Biochemist: The target is a Burkholderiales protein of the polyketide cyclase / dehydrase and lipid transport family, possibly just one domain of it, and the binder is a nanobody.

Target sequence: MAYFSHSILLNVGADKAWDALRDVGNLHTRLVRGFVVECEFDGSARLLTFANGVRTTERIVAISESNRRVSWSAISERIAHHNASAQVVPEGPGSCRFIWSVDVLPDSIAPSIEAMVQAGLQSIKLTLEQEGAV

Starting nanobody: QVQLQESGGGLVQAGGSLRLSCAASGRTISNYDMAWFRQTPGKEREFVAAIWRAPNLPLYADSVKGRLTISRGNAKNTVSLQMNVLKPDDTAVYYCAAHDVSDFFAPPYWGQGTQVTVSS

Computed backbone of the complex, before any changes:
């Protein structure tokens, strides 16, 4: 069984980061620009196209305003179980920590997903710290 | 099937440099996202760096950003990791990994690893 959690410090306020994270159908423009290039959201699931050509369906599991947390599950015949969460935690004025955690089975796919999470965290920082980000 | 072999590890003093290489055979690396992971005894394998097939963009863990550089050598079918300003905490076995982008949730192909030891 595999679990990992990674985070990145953002030099933006928690409310700005949360406003982007909670808008689950617009992550390709608001959260991870250049990492995800297309997103089709039907109200419950999003079909993503990543910049490297990977396509993924993700079911949105929960959006918690009070915890500034979103959770989702990636769907694939190769996945026995996947749950991921992203949470924004304030860390002083004008800064916050973005925490991305994953539980996955089987263990053998975890390193590939972890690499994508690290790439995503870098994209989040670049997207949110740019002027003009929405 | 792609097969990966790392080389270039060794013993180096803190502040020194090493260049790791990952040679691929059986397939060209042009169809793969390439990555480096590292592992110390008693700890889980840790992501270090990746370079996507398209766009050809390097990505780094925060712990190594600014000190390590990943690059892709298509002519030699290799991926390299230039490691500068090495610290004792960089001591680990370094693994090259290849992920077939057409099958995102497939397990990566792994090399056998190369030991890097940084003495203080």
């Amino acid at each position: 069984m595999a679990y990992f959690s990674h985070s990145i410090l953002l030099n933006v306020g928690a409310d700005k980061a949360w406003d982007a994270l909670r808008d689950v159908g617009n992550l390709h423009t608001r959260l991870v620009r250049g990492f995800v290039v297309e997103c089709e959201f039907d109200g419950s699931a999003r079909l993503l196209t990543f910049a490297n050509g990977v396509r993924t369906t993700e079911r949105i599991v929960a959006i918690s305003e009070s915890n500034r947390r979103v959770s989702w599950s990636a769907i694939s015949e190769r996945i026995a179980h996947h749950n991921a969460s992203a949470q924004v935690v304030p860390e002083g004025p004008g800064s916050c920590r973005f925490i991305w955690s994953v539980d996955v089975l089987p263990d053998s796919i975890a390193p590939s997903i972890e690499a994508m999470v690290q790439a995503g965290l870098q994209s989040i920082k670049l997207t949110l710290e740019q002027e003009g980000a929405v | 099937q792609v097969q990966l072999q790392e080389s270039g590890g060794g013993l180096v003093q803190a502040g020194g440099s090493l260049r790791l290489s990952c040679a691929a055979s059986g397939r060209t690396i042009s169809n793969y996202d390439m990555a480096w992971f590292r592992q110390t005894p008693g700890k889980e394998r840790e992501f270090v760096a990746a370079i996507w097939r398209a766009p050809n963009l390097p990505l780094y863990a925060d712990s190594v950003k600014g000190r390590l550089t990943i690059s892709r050598g298509n002519a030699k079918n290799t991926v390299s990791l230039q490691m500068n300003v090495l610290k004792p905490d960089d001591t680990a076995v370094y693994y090259c990994a290849a992920h077939d982008v057409s099958d995102f949730f497939a397990p990566p192909y792994w090399g056998q690893g190369t030991q890097v030891t940084v003495s203080s």

Where is the site?

Structural biologist: It runs along a target helix from Ser108 to Gln122 and includes nearby loops and strands, around Phe35, Asn52, Val54 and Arg78. Numbering is sequential along each chain, with no antibody scheme. All structures and binding effects here are computed and would need confirming by experiment. Each step mutates the parent, meaning the best design so far.

Biochemist: What does p.Arg53Ala do in CDR2?

Structural biologist: Binder Arg53 only grazes target Asn52. Predicted binding is reduced, so arginine stays. The variant cannot be placed reliably on the target, and that faint contact does little to explain the loss.

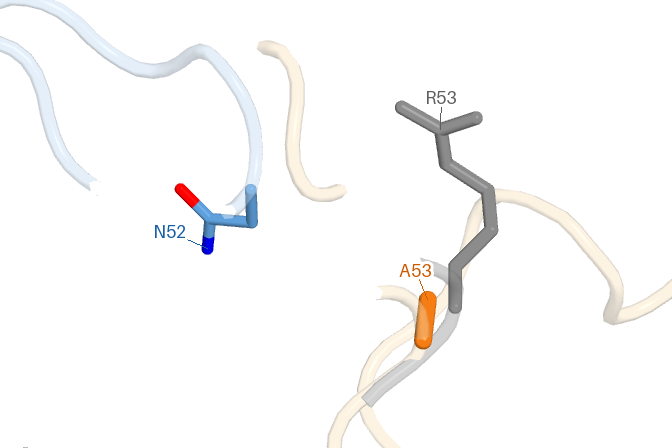
Close-up of p.Arg53Ala, with the old side chain gray, the new one orange and target Asn52 blue. Only one of the repeated predictions is pictured each time, with dashes for its possible hydrogen bonds; the text follows the consensus of the predictions, so the two can differ.

Biochemist: And its neighbour, with p.Trp52Asp?

Structural biologist: Binder Trp52 lies against target Phe35, Ala51, Asn52, Met116 and Ala119. The variant is a poorer predicted binder, with no dependable pose. A small, charged side chain probably suits this largely nonpolar patch badly.

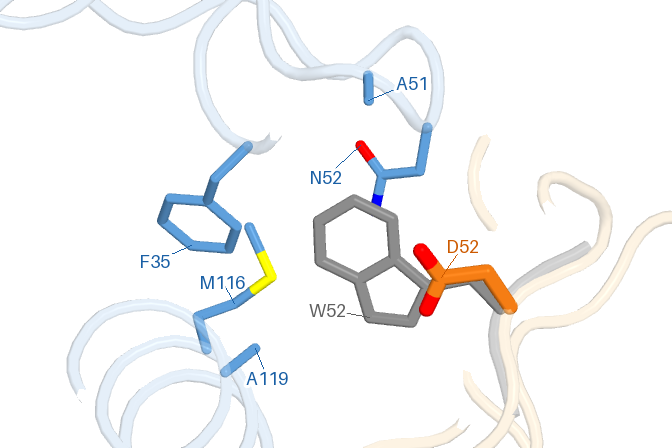
The p.Trp52Asp variant overlaid on the parent's pose, with target Phe35, Met116 and Ala119.

Biochemist: What about p.Pro107Ile in CDR3?

Structural biologist: The proline rests on target Ser108 and Ile109. Isoleucine reduces predicted binding and leaves the complex uncertain. Proline restricts the backbone, so it may help shape the loop as well as make contact.

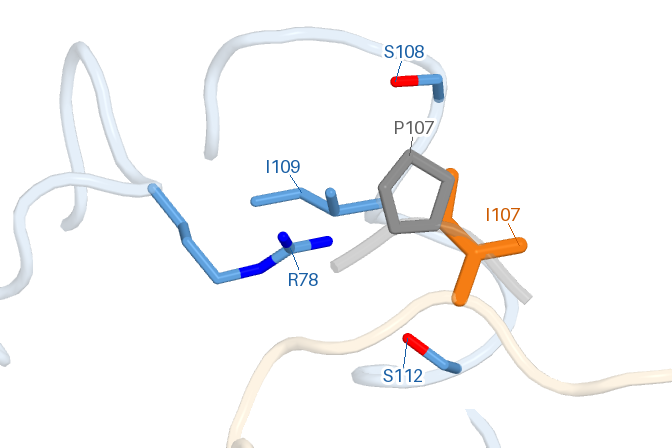
Mutation p.Pro107Ile beside target Ser108, Ile109 and Ser112.

Biochemist: How does p.Phe104Gln fare?

Structural biologist: Binder Phe104 contacts target Val54 and Met116. With glutamine, predicted binding is reduced. No trustworthy pose emerges, but a polar amide is presumably a poor substitute for a ring against two hydrophobic side chains.

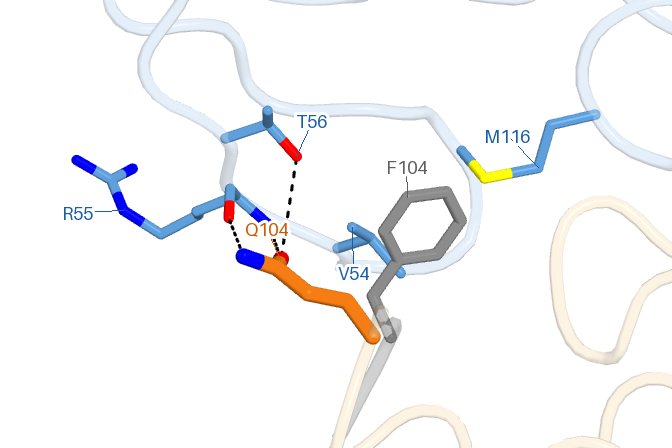
Mutation p.Phe104Gln with target Val54 and Met116.

Biochemist: In CDR1, what happens with p.Asp33Phe?

Structural biologist: The aspartate hydrogen-bonds to target Asn52. The mutation gives a poorer predicted binder whose placement is unclear. A phenyl ring cannot make that bond, and its bulk may also be hard to accommodate.

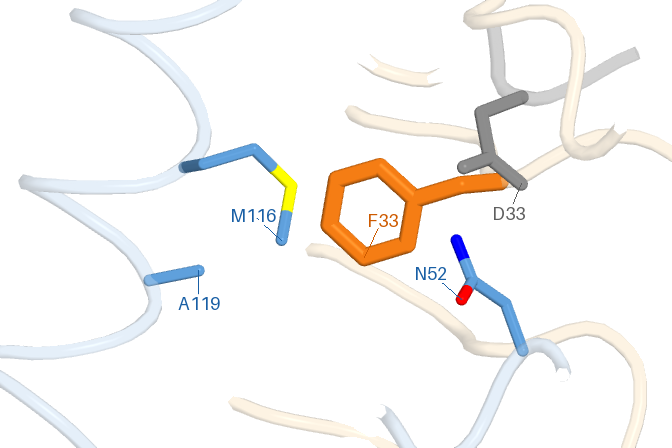
Mutation p.Asp33Phe near target Asn52, Met116 and Ala119.

Biochemist: And p.Phe105Leu?

Structural biologist: Binder Phe105 nestles among target Thr56, Ala74, Ser76, Arg78, Ile79 and Ile113. Predicted binding is reduced, so the starting design remains the parent. Leucine's contacts are uncertain, but being hydrophobic seems insufficient here, perhaps because the space needs a larger, flat side chain.

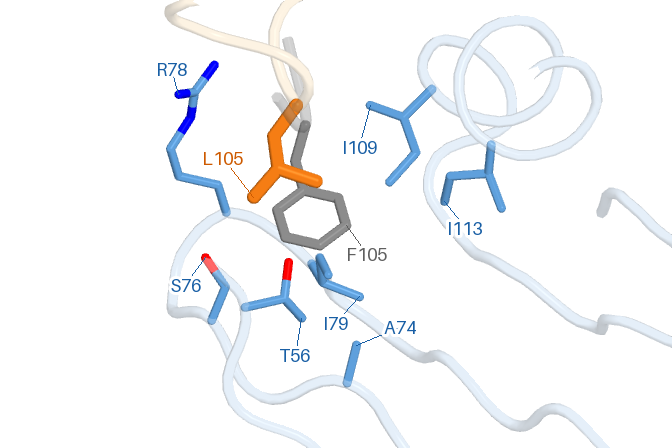
Mutation p.Phe105Leu among target Ser76, Arg78, Ile79 and Ile113.

Biochemist: What does p.His99Phe do?

Structural biologist: His99, in CDR3, sits against target Ser112. Predicted binding is improved, and this variant becomes the parent. Phe99 keeps that contact and also reaches target Pro111. A nonpolar ring probably covers this part of the helix better than the polar imidazole.

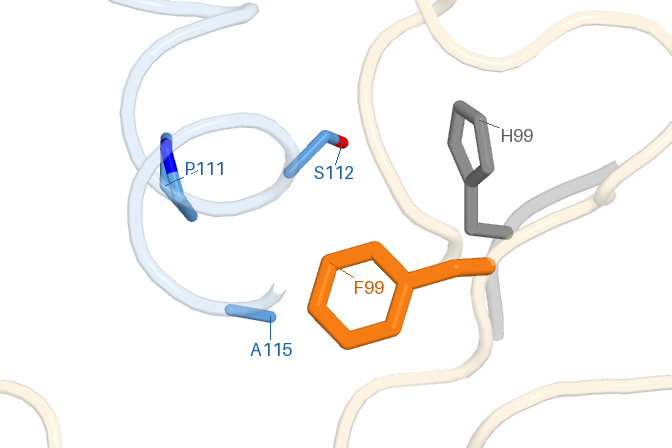
Mutation p.His99Phe against target Pro111, Ser112 and Ala115.

Biochemist: How does p.Arg53Ala behave in this parent?

Structural biologist: Here Arg53 hydrogen-bonds to the backbone of target Asn52. The alanine variant is again a poorer predicted binder. Ala53 makes no lasting contact, while binder Trp52 gains target Ala51 and loses Met116. The arginine may help position CDR2.

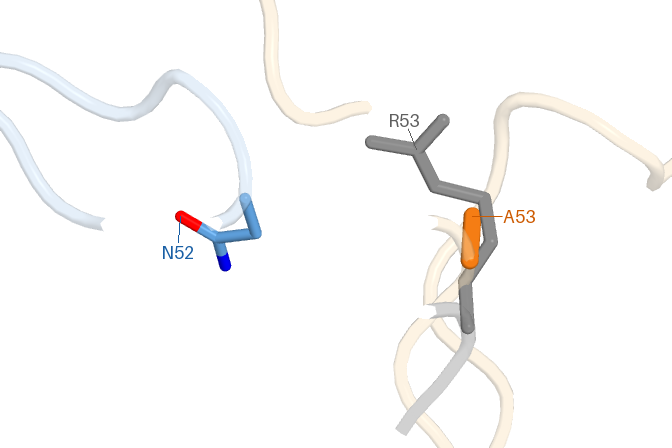
Mutation p.Arg53Ala beside target Asn52.

Biochemist: What about p.Leu57Phe, also in CDR2?

Structural biologist: Leu57 has no consistent contact with the target. Phenylalanine reduces predicted binding. It merely brushes target Gln122, and binder Arg53 loses its bond to the backbone of target Asn52. The added bulk may disturb the loop while offering little in return.

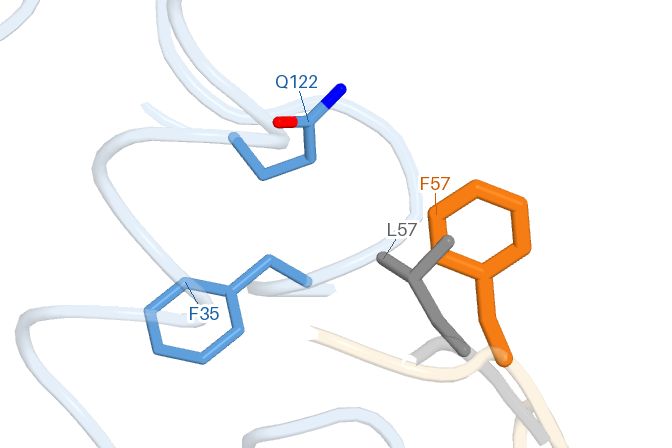
Mutation p.Leu57Phe with target Phe35 and Gln122.

Biochemist: What follows from p.Phe99Ser?

Structural biologist: The ring being replaced covers target Pro111 and Ser112. Predicted binding is greatly reduced, and the variant has no reliable pose. Serine is probably too small and polar to cover that surface.

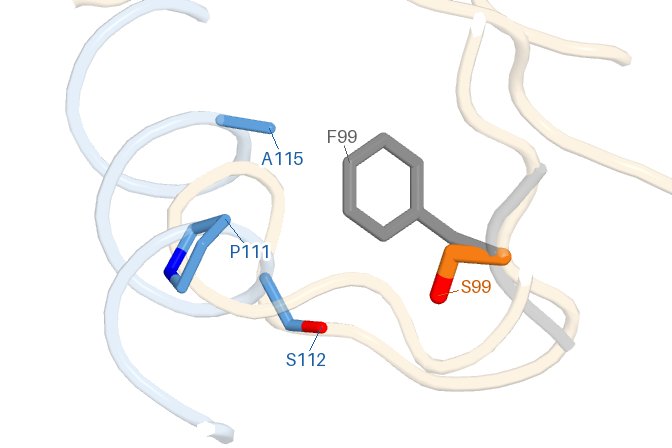
The p.Phe99Ser variant overlaid on the parent's pose, with target Pro111, Ser112 and Ala115.

Biochemist: And p.Pro107Tyr?

Structural biologist: In this parent, Pro107 touches target Ser108. Tyrosine makes a far poorer predicted binder, and its contacts cannot be assigned with confidence. Since isoleucine also loses ground, proline's compactness or its backbone constraint may be what matters.

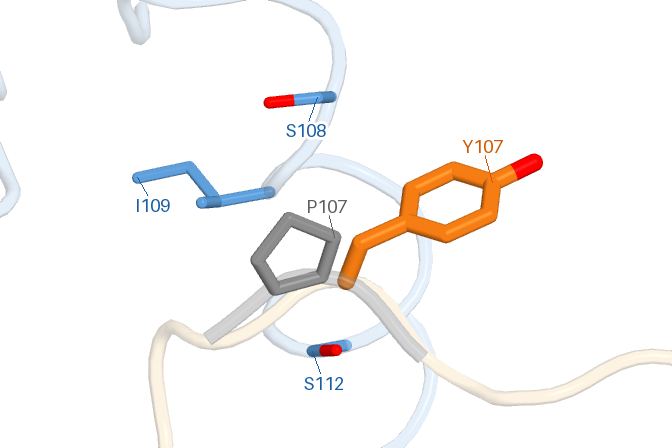
Mutation p.Pro107Tyr near target Ser108, Ile109 and Ser112.

Biochemist: How about p.Leu59Tyr in CDR2?

Structural biologist: The leucine meets target Ala119 and Gln122. This variant is a better predicted binder, so Tyr59 is carried forward with Phe99. It touches the same two residues, so the contacts alone do not explain the gain. A broad ring with a polar tip may suit a surface that is partly nonpolar and partly polar.

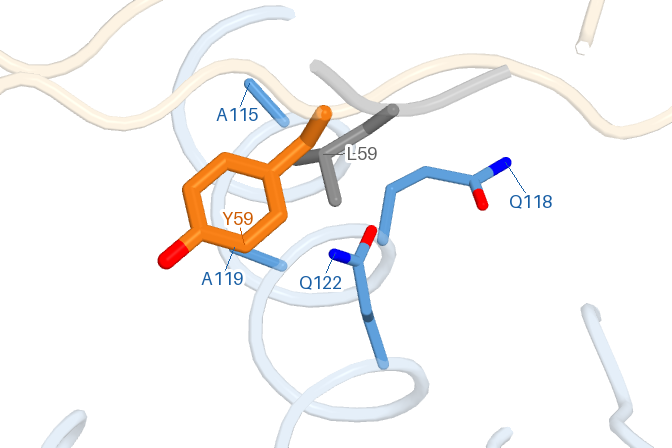
Mutation p.Leu59Tyr alongside target Gln118, Ala119 and Gln122.

Biochemist: What is the effect of p.Trp52Phe?

Structural biologist: Binder Trp52 now contacts target Phe35, Asn52, Met116 and Ala119. The mutation improves predicted binding and joins the parent. Phe52 trades target Asn52 for Ala115 and keeps the other three. Its partners are now all nonpolar, and the smaller ring may fit more neatly against the helix.

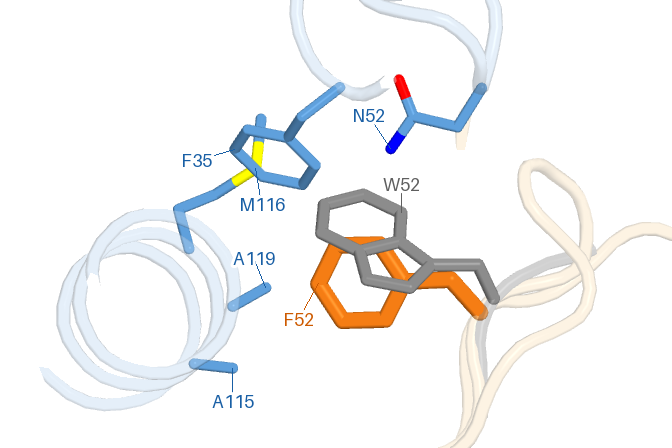
Mutation p.Trp52Phe with target Phe35, Asn52, Ala115, Met116 and Ala119.

Biochemist: And p.Phe52Val at the same position?

Structural biologist: That replaces the ring lying on target Phe35, Ala115, Met116 and Ala119. Predicted binding is sharply reduced. Val52 has no persistent contact, and is probably too short to reach the patch. Elsewhere, binder Asp103 gains packing against target Arg78, and the backbone of binder Ala106 hydrogen-bonds to target Ser112, but these evidently do not compensate.

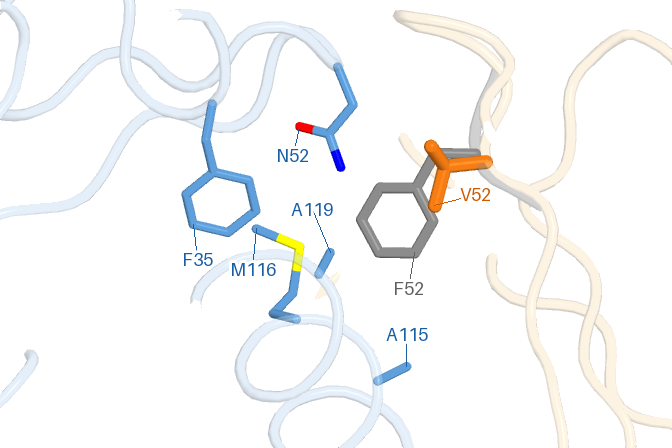
Mutation p.Phe52Val with target Phe35, Ala115, Met116 and Ala119.

Biochemist: What does the reversion p.Phe99His do?

Structural biologist: Phe99 now spans target Pro111, Ser112 and Ala115. Restoring histidine gives a much poorer predicted binder. It touches Ser112 and hydrogen-bonds to it, but loses the other two. Nonpolar coverage appears to be worth more here than that bond.

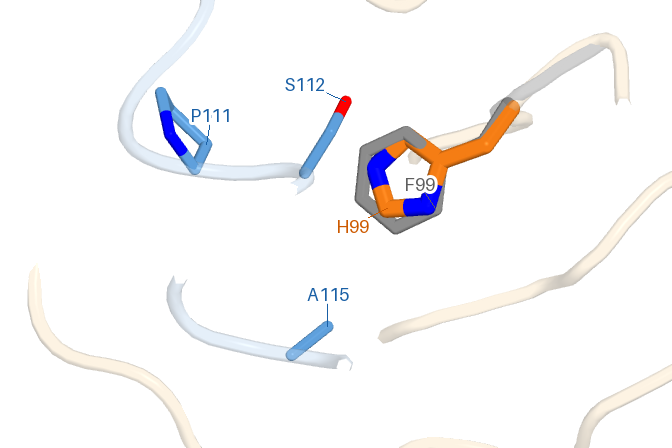
Mutation p.Phe99His against target Pro111, Ser112 and Ala115.

Biochemist: And p.Phe99Asp?

Structural biologist: The parent still has its ring on target Pro111, Ser112 and Ala115. With aspartate, predicted binding is greatly reduced, and no convincing pose emerges. It probably gives up the packing while adding a charge that is costly to bury.

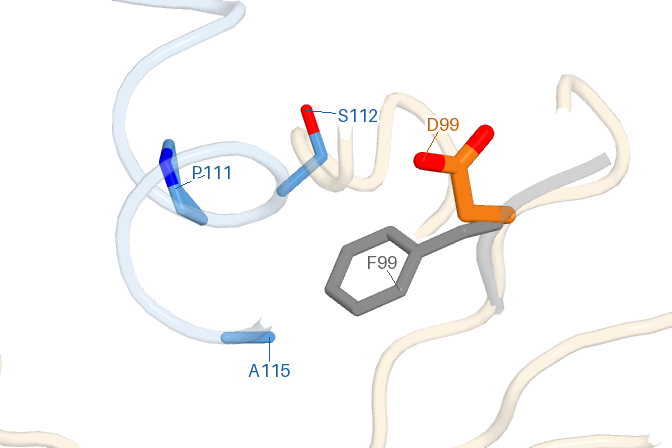
The p.Phe99Asp variant overlaid on the parent's pose, with target Pro111, Ser112 and Ala115.

Biochemist: What happens with p.Ala54Met in CDR2?

Structural biologist: Binder Ala54 and target Asn52 share a hydrogen bond between their backbones. The variant is a far poorer predicted binder. Met54 lies against target Ala51 and Asn52, and binder Ala106 gains contact with target Arg78, but the backbone bond is gone. The longer side chain may hold the two loops apart.

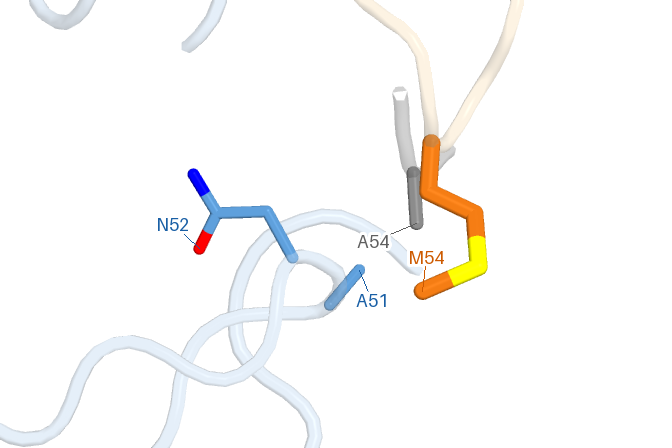
Mutation p.Ala54Met beside target Ala51 and Asn52.

Biochemist: Which design is best overall?

Structural biologist: The one combining p.Trp52Phe, p.Leu59Tyr and p.His99Phe. It is a far better predicted binder than the starting nanobody, and its interface is modelled with confidence.

Its sequence is: QVQLQESGGGLVQAGGSLRLSCAASGRTISNYDMAWFRQTPGKEREFVAAIFRAPNLPYYADSVKGRLTISRGNAKNTVSLQMNVLKPDDTAVYYCAAFDVSDFFAPPYWGQGTQVTVSS

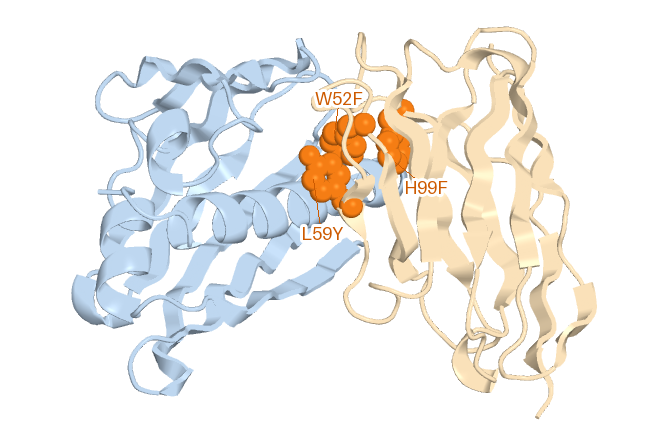
The whole final complex, with the target pale blue, the binder pale orange and the side chains changed by p.Trp52Phe, p.Leu59Tyr and p.His99Phe as orange spheres.

Biochemist: So what does this target want from a binder?

Structural biologist: The predictions favor aromatic rings along its helix. Binder Phe99 covers target Pro111, Ser112 and Ala115, binder Phe52 links target Phe35 to Ala115, Met116 and Ala119, and binder Tyr59 meets target Ala119 and Gln122. Fit seems to matter more than size, since phenylalanine beats both tryptophan and valine at binder position 52. In CDR3, the predictions also favor keeping Phe104 against target Val54 and Met116, Phe105 against target Ile79 and Ile113, and proline at 107.

Around target Asn52, they favor hydrogen bonds from binder Asp33 and from the backbone of a small Ala54, with Arg53 retained next door. The model also has a salt bridge from binder Asp103 to target Arg78, and framework Phe37, Phe47 and Trp110 on the helix, though no step tests these.

The changes to avoid are small or polar replacements for the binder's rings at 52, 99 and 104, leucine at 105, and extra bulk at 33, 54, 57 or 107. As p.Ala54Met suggests, added contacts need not improve predicted binding when they cost an existing hydrogen bond.